Interviewer: The target is Leptospira protein GrpE: MSETNETIETKVEGSAPVEETEVLSDEAMKTAMDGVEQELDKAKKEIDTLKDSWLRERAEFQNYKRRTANDLLNARKESIKRFAEGFLGALDNLERVTSVTNASDEVKAFIDGISMIQKEFLGVLEKEGIKRLDPTGIAFDPMFMEAIVSEESPDFQEETVVETYQKGYYFEDGDSKQPIRPARVKVGKPQS

The starting minibinder is: SREEKFEELLDYLRKEFPKFKEEFKKLIKEQLTNEDGEPYTDEEIDKMLEEILEAIAAFYLANQ

Backbone model:
């Protein structure tokens, strides 16, 4: 039974159920089909709208996840950096002392012990992704290095680190490198 | 306790280090320069050596 619900009952005026069904003229049939087409088009537009909204919400959530993960990583890096700054100074002092030569056997044995401690410190830092930079002999990079002194000479083809006064440290995570403390260096520059 | 072990370690190092301190100072003055490229002063060396002792003690306690 239907709106085309022409049954044998109240809407019958001939072969009643069939005639009520047949009462739909060609123009009424076209109007009904046009209505279905409009509802189909409306439904397709609503589906496209919902799809776009869903894609937008998904993109916003992925951006939030990425931003939150980056914020946590940056906070961890800052915490490690602050904690390590005291250790980096101690490592600098350990390296300075261990670089001396011509020490007596007793002093040399003590220096060797200090060298083992320095190696263990560096090992712990490397486990956390912190690496030491000794850039002597390579091109100057202001991201990771601070030029304290410079000299000019025709022997230099580009800004080159001649000497490292203080080692640098950086955090490495995959291909990403972020400075913790720049190396303090002497730079050789080409003569102008 | 860790605090007690730390203090004992630091005391031990401070007792033994003076035996070598004057040789260390001599070698540092002869072979090293400070951050400004100048010879180390006695005060700078004393600070450096104290920081080394403190770092050794802290590292020992952290890695027990």
């Amino acid at each position: 039974m239907s709106e085309t619900n022409e049954t044998i009952e109240t809407k019958v005026e001939g072969s009643a159920p069939v005639e009520e069904t047949e009462v739909l003229s060609d123009e009424a049939m076209k109007t009904a089909m046009d209505g279905v087409e409009q509802e189909l088009d409306k439904a397709k537009k609503e589906i496209d709208t919902l799809k776009d909204s869903w894609l937008r919400e998904r993109a916003e959530f992925q951006n939030y996840k990425r931003r939150t993960a980056n914020d946590l990583l940056n906070a961890r890096k800052e915490s490690i950096k602050r904690f390590a700054e005291g250790f980096l100074g101690a490592l600098d002092n350990l390296e300075r002392v261990t670089s001396v030569t011509n020490a007596s056997d007793e002093v040399k044995a003590f220096i060797d012990g200090i060298s083992m401690i320095q190696k263990e410190f560096l090992g712990v830092l490397e486990k956390e992704g912190i690496k030491r930079l000794d850039p002597t002999g390579i091109a100057f990079d202001p991201m990771f290095m601070e030029a304290i002194v410079s000299e000019e000479s025709p022997d230099f083809q580009e800004e080159t680190v001649v000497e490292t006064y203080q080692k640098g440290y950086y955090f490495e995570d995959g291909d990403s490198k972020q400075p913790i403390r720049p190396a303090r260096v002497k730079v050789g520059k080409p003569q102008s | 306790s860790r605090e007690e072990k730390f203090e004992e370690l630091l005391d031990y190092l401070r007792k033994e280090f003076p035996k070598f301190k004057e040789e260390f100072k001599k070698l540092i003055k002869e072979q090293l320069t400070n951050e400004d490229g100048e010879p180390y002063t006695d005060e700078e060396i004393d600070k450096m050596l104290e920081e080394i002792l403190e770092a050794i003690a802290a590292f020992y306690l952290a890695n027990q």

Designer: Every structure and outcome here reflects a computed prediction, not a laboratory measurement.

Interviewer: Binder Leu32 rests against target Arg96 and Val100, Thr33 has no steady partner, and Glu51 hydrogen-bonds to target Asn93. Do p.Leu32Gln, p.Thr33Lys and p.Glu51Asn make the binder stick better?

Designer: Yes, predicted binding improves, and this becomes the parent sequence, the basis for comparison. In the binder's loop, Gln32 hydrogen-bonds to the target's Arg96 backbone, while Lys33 and Asn51 make only glancing contact. The first helix also gains packing. Either gain could help, but no substitution is isolated.

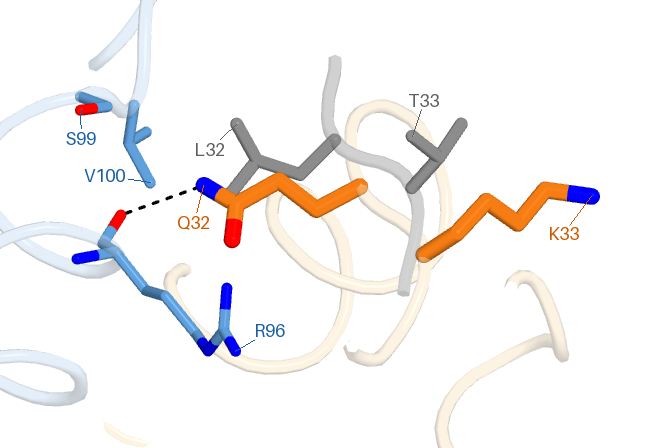
Substitutions p.Leu32Gln and p.Thr33Lys, with old side chains gray, new ones orange, and target Arg96, Ser99 and Val100 blue. Each close-up shows one of several predicted models, with close polar atoms joined by dashes; the discussion ignores those that don't recur across predictions.

Interviewer: In the binder's first helix, Lys5 lacks a steady contact, while Tyr12 and Glu16 touch target Phe110. Would p.Lys5Leu, p.Tyr12Ile and p.Glu16Gln be a gain or a loss?

Designer: Neither, as modelled, so the parent sequence stays. Positions 12 and 16 let go, while Leu5 reaches target Met116, perhaps compensating.

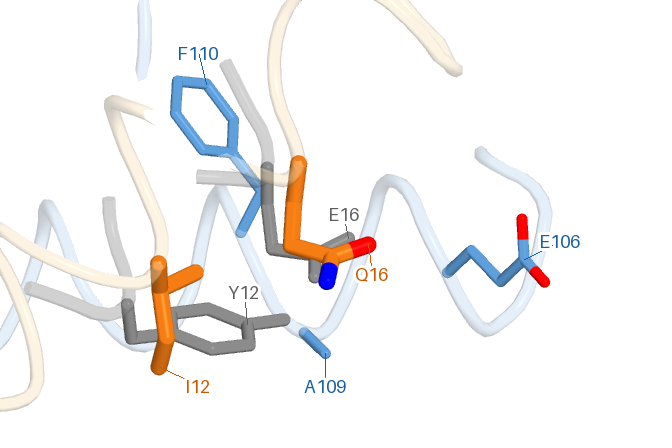
Substitutions p.Tyr12Ile and p.Glu16Gln near target Glu106, Ala109 and Phe110.

Interviewer: Binder Tyr12 touches target Phe110, and Met48, in the second helix, lies against target Asn93 and Arg96. Does the design with p.Tyr12Asn and p.Met48Leu show enhanced affinity?

Designer: No, predicted affinity is comparable, and neither is kept. Leu48 retains both partners, so another aliphatic side chain apparently fits. Asn12 loses its contact, which seems dispensable.

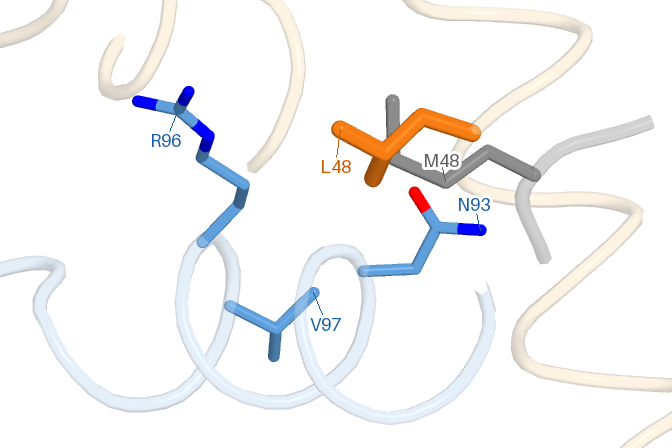
Substitution p.Met48Leu near target Asn93, Arg96 and Val97.

Interviewer: Binder Phe20 contacts target Glu106, Val107 and Phe110, Gln31 hydrogen-bonds to target Thr101, and Asn63 grazes target Val124. Are p.Phe20Glu, p.Gln31Asn and p.Asn63Gln neutral together?

Designer: No, they are predicted to be detrimental and are dropped. Glu20 loses most of the packing, the shorter Asn31 loses the hydrogen bonds, and Gln63 remains peripheral. A carboxylate probably suits neither the hydrophobic patch nor the target's acidic Glu106.

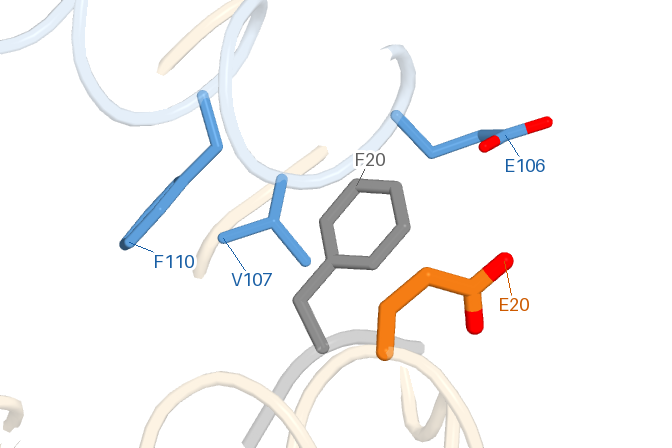
Substitution p.Phe20Glu near target Glu106, Val107 and Phe110.

Interviewer: Binder Gln32 bonds to the target's Arg96 backbone, and Met48 meets target Asn93 and Arg96. After p.Gln32Glu and p.Met48Phe, does the design bind more or less avidly?

Designer: Far less avidly, the prediction says, so both are discarded. Glu32 loses the hydrogen bond, while Phe48 keeps the same neighbours. The rigid ring may fit poorly, but the contacts hardly explain so large a drop.

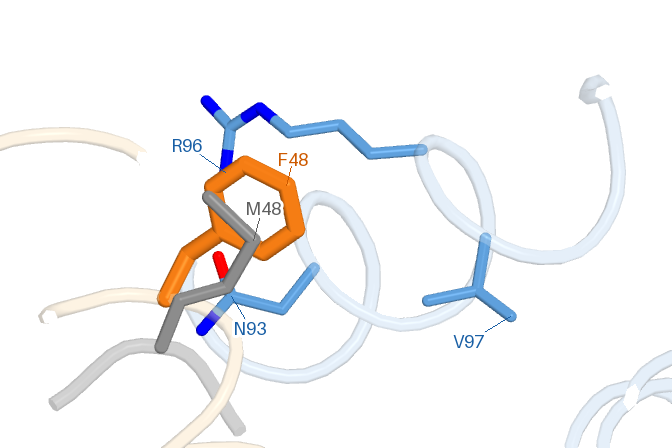
Substitution p.Met48Phe near target Asn93, Arg96 and Val97.

Interviewer: Binder Tyr12 touches target Phe110, Leu13 touches target Phe110 and Ile114, and the loop's Tyr40 hydrogen-bonds to target Arg96. In what direction, if any, would p.Tyr12His, p.Leu13Tyr and p.Tyr40Gln move binding?

Designer: Predicted binding stays put, as does the parent sequence. Tyr13 keeps both partners, His12 disengages, and Gln40 loses the bond. New packing between binder Ile28 and target Val100 may offset the losses.

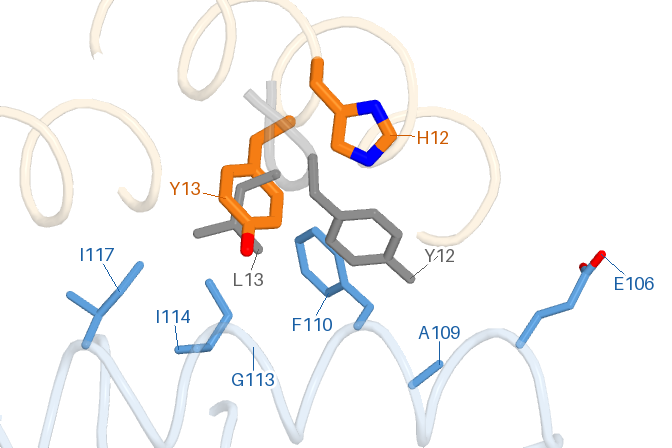
Substitutions p.Leu13Tyr and p.Tyr12His near target Phe110, Gly113 and Ile114.

Interviewer: Binder Arg2 forms a salt bridge with target Glu120, and Leu9 sits against target Gly113 and Ile117. Do p.Arg2Lys and p.Leu9Gln improve binding?

Designer: No, computed binding stays roughly where it was, and neither carries forward. The bridge disappears, but Gln9 lies against target Met116 and Ile117. This end of the binder's helix seems tolerant.

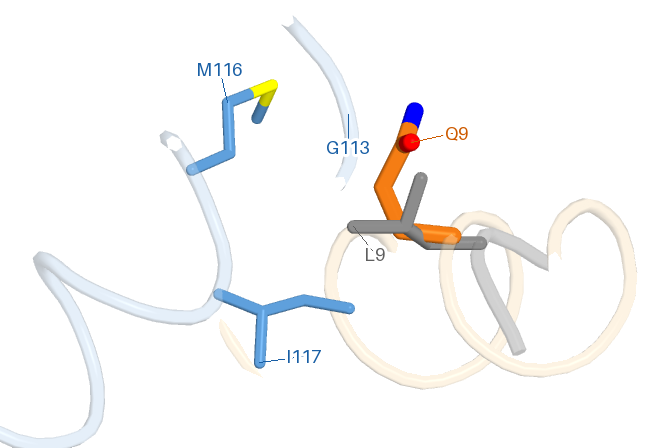
Substitution p.Leu9Gln near target Gly113, Met116 and Ile117.

Interviewer: Binder Phe24 nestles among target Val97, Val107, Phe110 and Ile111, and Ala55 touches target Ala90. Would p.Phe24Leu and p.Ala55Thr be a gain or a loss?

Designer: A predicted gain, giving a new parent sequence. Leu24 keeps those partners except target Val97, while Thr55 reaches target Leu94 and Phe121. Threonine's extra bulk may fill space along the second helix while leucine preserves hydrophobic packing on the first.

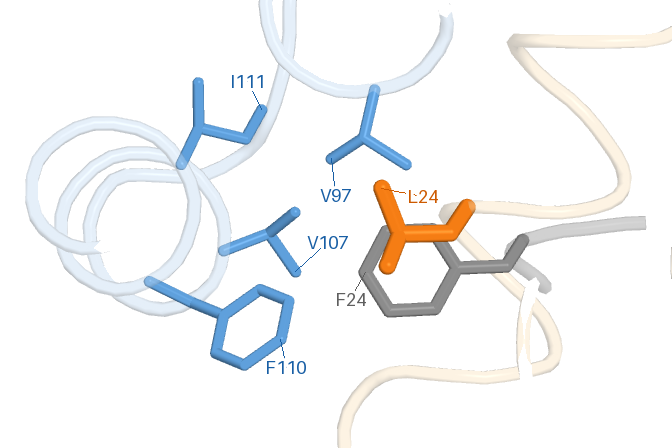
Substitution p.Phe24Leu near target Val97, Val107, Phe110 and Ile111, with the old binder overlaid on the new pose.

Interviewer: Binder Phe20 and Leu24 cover the patch around target Val107, while Phe59 meets target Ile117, Glu120 and Phe121. Do p.Phe20Leu, p.Leu24Gly and p.Phe59Leu enhance affinity over the parent sequence?

Designer: No, expected affinity is diminished, so none is kept. Leu20 still packs, but Gly24 loses contact and Leu59 gives up target Glu120. Glycine plausibly leaves a cavity and loosens the helix, though its share is uncertain.

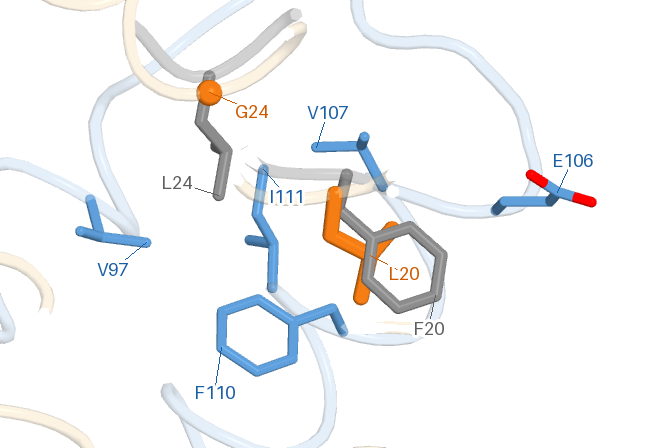
Substitutions p.Phe20Leu and p.Leu24Gly near target Val107, Phe110 and Ile111.

Interviewer: Binder Phe20 touches target Glu106 and Val107, and Ile52 touches target Asn93, Leu94 and Val97. Is combining p.Phe20Ile and p.Ile52Val neutral?

Designer: No, it is modelled as beneficial, and both enter the parent sequence. Ile20 meets target Val107 and Phe110, while Val52 retains target Asn93 and Leu94. Smaller hydrophobic side chains may let the helices settle more comfortably.

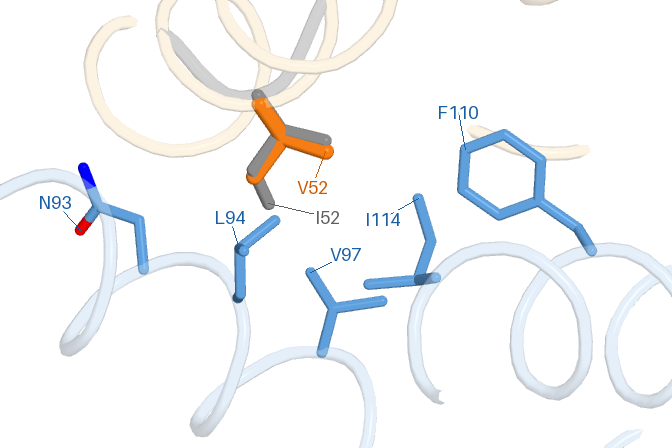
Substitution p.Ile52Val near target Asn93, Leu94 and Val97.

Interviewer: Neither Lys21 nor Tyr60 in the binder steadily contacts the target. After p.Lys21Met and p.Tyr60Ile, is binding more or less avid?

Designer: More avid, by the prediction, and both carry forward. Met21 joins the packing around target Phe110, plausibly extending the hydrophobic face. Ile60 remains out of contact, though an indirect contribution is possible.

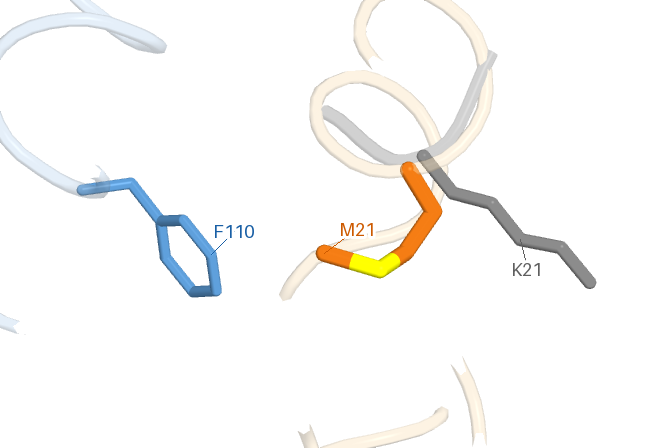
Substitution p.Lys21Met near target Phe110.

Interviewer: Binder Phe17 leans on target Phe110, and Ile28 on target Val100. Which way would p.Phe17Leu and p.Ile28Val move binding?

Designer: Neither way appreciably, as computed, so the parent sequence stands. Leu17 keeps the contact, suggesting that an aromatic ring is optional there. The shorter Val28 only brushes target Arg96 and Val100.

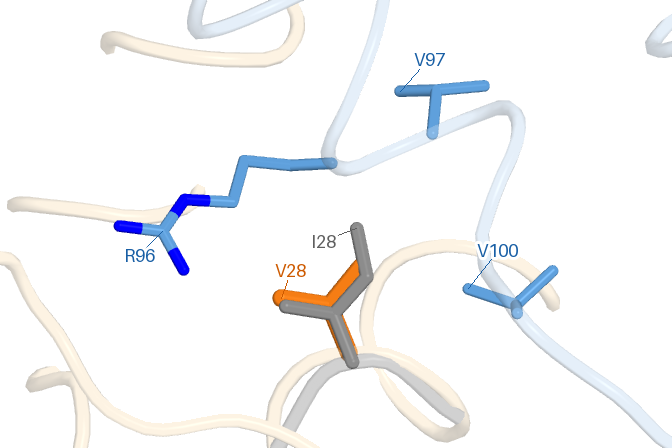
Substitution p.Ile28Val near target Arg96, Val97 and Val100.

Interviewer: Binder Leu24 now contacts target Val97, Val100, Val107 and Phe110. Asn34 skims target Arg96 and Tyr165, and Phe59 meets target Ile117, Glu120 and Phe121. Do p.Leu24Asn, p.Asn34Lys and p.Phe59Leu make it stick better?

Designer: No, predicted binding is far worse, and all are dropped. Asn24 trades its packing for a hydrogen bond to the target's Val97 backbone, Lys34 disengages, and Leu59 holds only target Ile117. That bond probably cannot repay the lost hydrophobic contact on both helices.

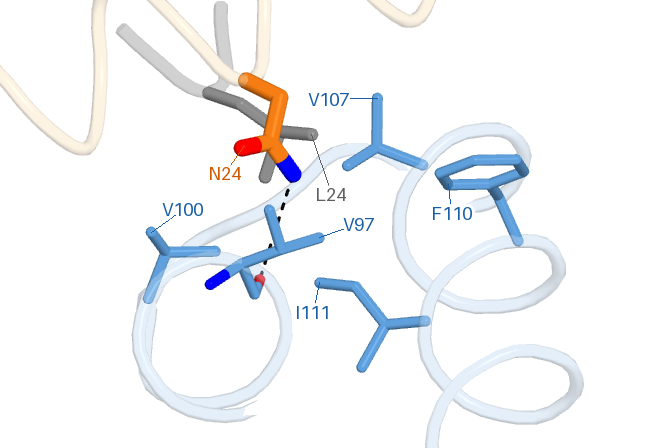
Substitution p.Leu24Asn near target Val97, Val100, Val107 and Phe110.

Interviewer: Binder Leu27 touches target Val100 and Ala103, Tyr40 bonds to target Arg96, and Thr55 meets target Leu94 and Phe121. Would p.Leu27Asn, p.Tyr40Phe and p.Thr55Ser be a gain or a loss?

Designer: Neither is predicted, so the parent sequence remains. Asn27 retains target Val100, Phe40 packs without the hydrogen bond, and Ser55 makes only faint contact. Added packing by binder Leu24 and Ile56 may compensate.

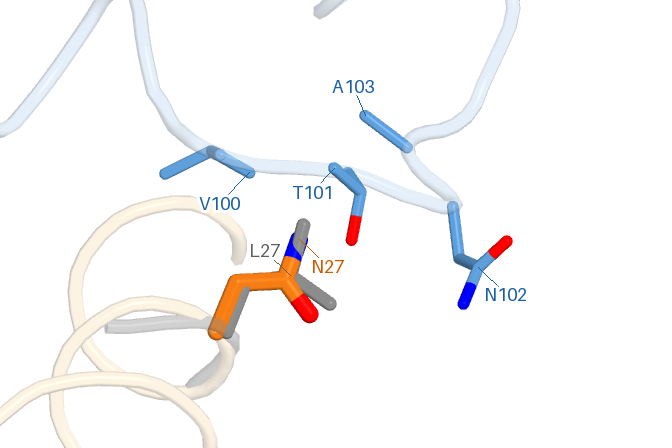
Substitution p.Leu27Asn near target Val100, Thr101 and Ala103.

Interviewer: Binder Phe17 contacts target Phe110, Met48 contacts target Asn93 and Arg96, and Leu49 grazes target Val97. Does the design with p.Phe17Glu, p.Met48His and p.Leu49Tyr show enhanced affinity?

Designer: No, modelled affinity is greatly diminished, and it is set aside. Glu17 loses the packing and sits near target Glu106, His48 hydrogen-bonds to target Asn93, and Tyr49 brushes target Phe110. Charge repulsion is a likely contributor, though the new rings may also fit poorly.

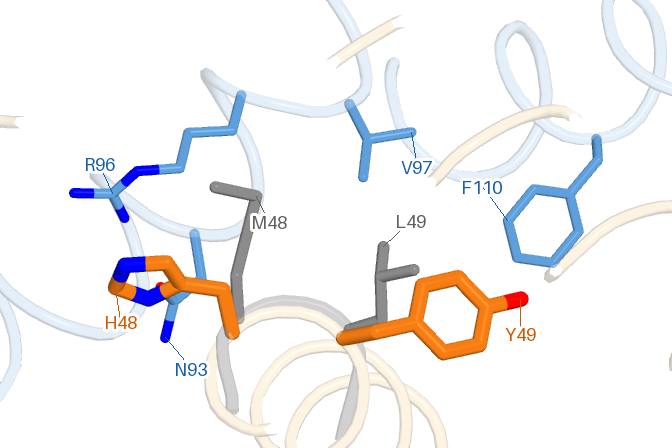
Substitutions p.Met48His and p.Leu49Tyr near target Asn93, Arg96, Val97 and Phe110.

Interviewer: Binder Gln32 and Tyr40 both hydrogen-bond to target Arg96. Are p.Gln32Glu and p.Tyr40Trp neutral?

Designer: Yes, neutral in the prediction, and neither is adopted. Both still pack there without those bonds, while binder Glu35 gains a possibly compensating salt bridge to target Arg96. Tolerance of Glu32 here casts suspicion on Phe48 in the earlier pairing, although the backgrounds differ.

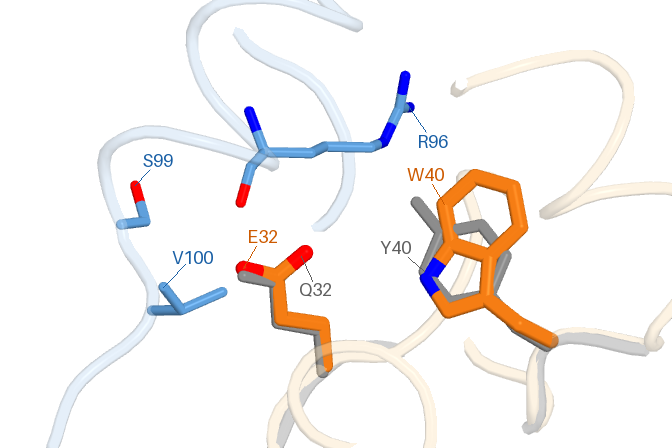
Substitutions p.Gln32Glu and p.Tyr40Trp near target Arg96, Ser99 and Val100.

Interviewer: Which design comes out best overall?

Designer: The one carrying p.Phe20Ile, p.Lys21Met, p.Phe24Leu, p.Leu32Gln, p.Thr33Lys, p.Glu51Asn, p.Ile52Val, p.Ala55Thr and p.Tyr60Ile. It is predicted to bind far better than the start, with a confidently modelled interface: SREEKFEELLDYLRKEFPKIMEELKKLIKEQQKNEDGEPYTDEEIDKMLENVLETIAAFILANQ

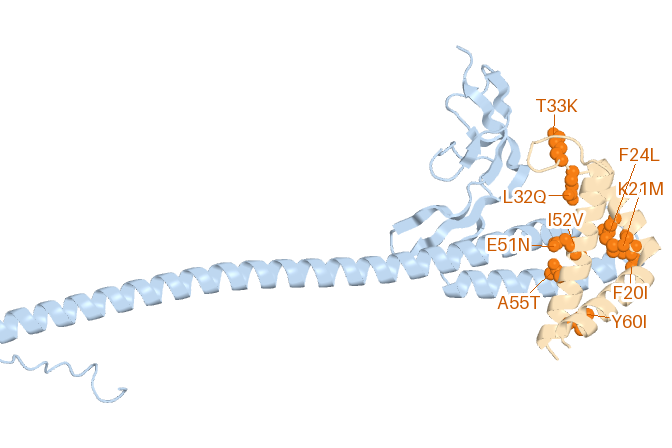
The final complex, with the target pale blue, the binder pale orange, and side chains differing from the start as orange spheres.

Interviewer: What does this target want from a binder?

Designer: The predictions favor two hydrophobic helical faces joined by a polar loop. Binder positions 17, 20, 21 and 24 surround target Phe110, with phenylalanine or leucine at 17 and medium-sized aliphatic residues at the others. On the second helix, they favor methionine or leucine at 48, compact Val52 and Thr55 against target Leu94, and Phe59 against target Ile117 and Phe121.

Polar binder residues complete the interface: Glu23 bonds to target Ser104, Gln31 to target Thr101, and Gln32 and Tyr40 to target Arg96, although those last bonds appear replaceable. Binder Lys33 and Asp36 pair with target Glu163 and Arg184, respectively.

The predictions disfavor designs with glutamate at binder position 17 or 20, glycine or asparagine at 24, rings at 48, or leucine at 59. Each appears alongside other substitutions, so these cautions are inferences.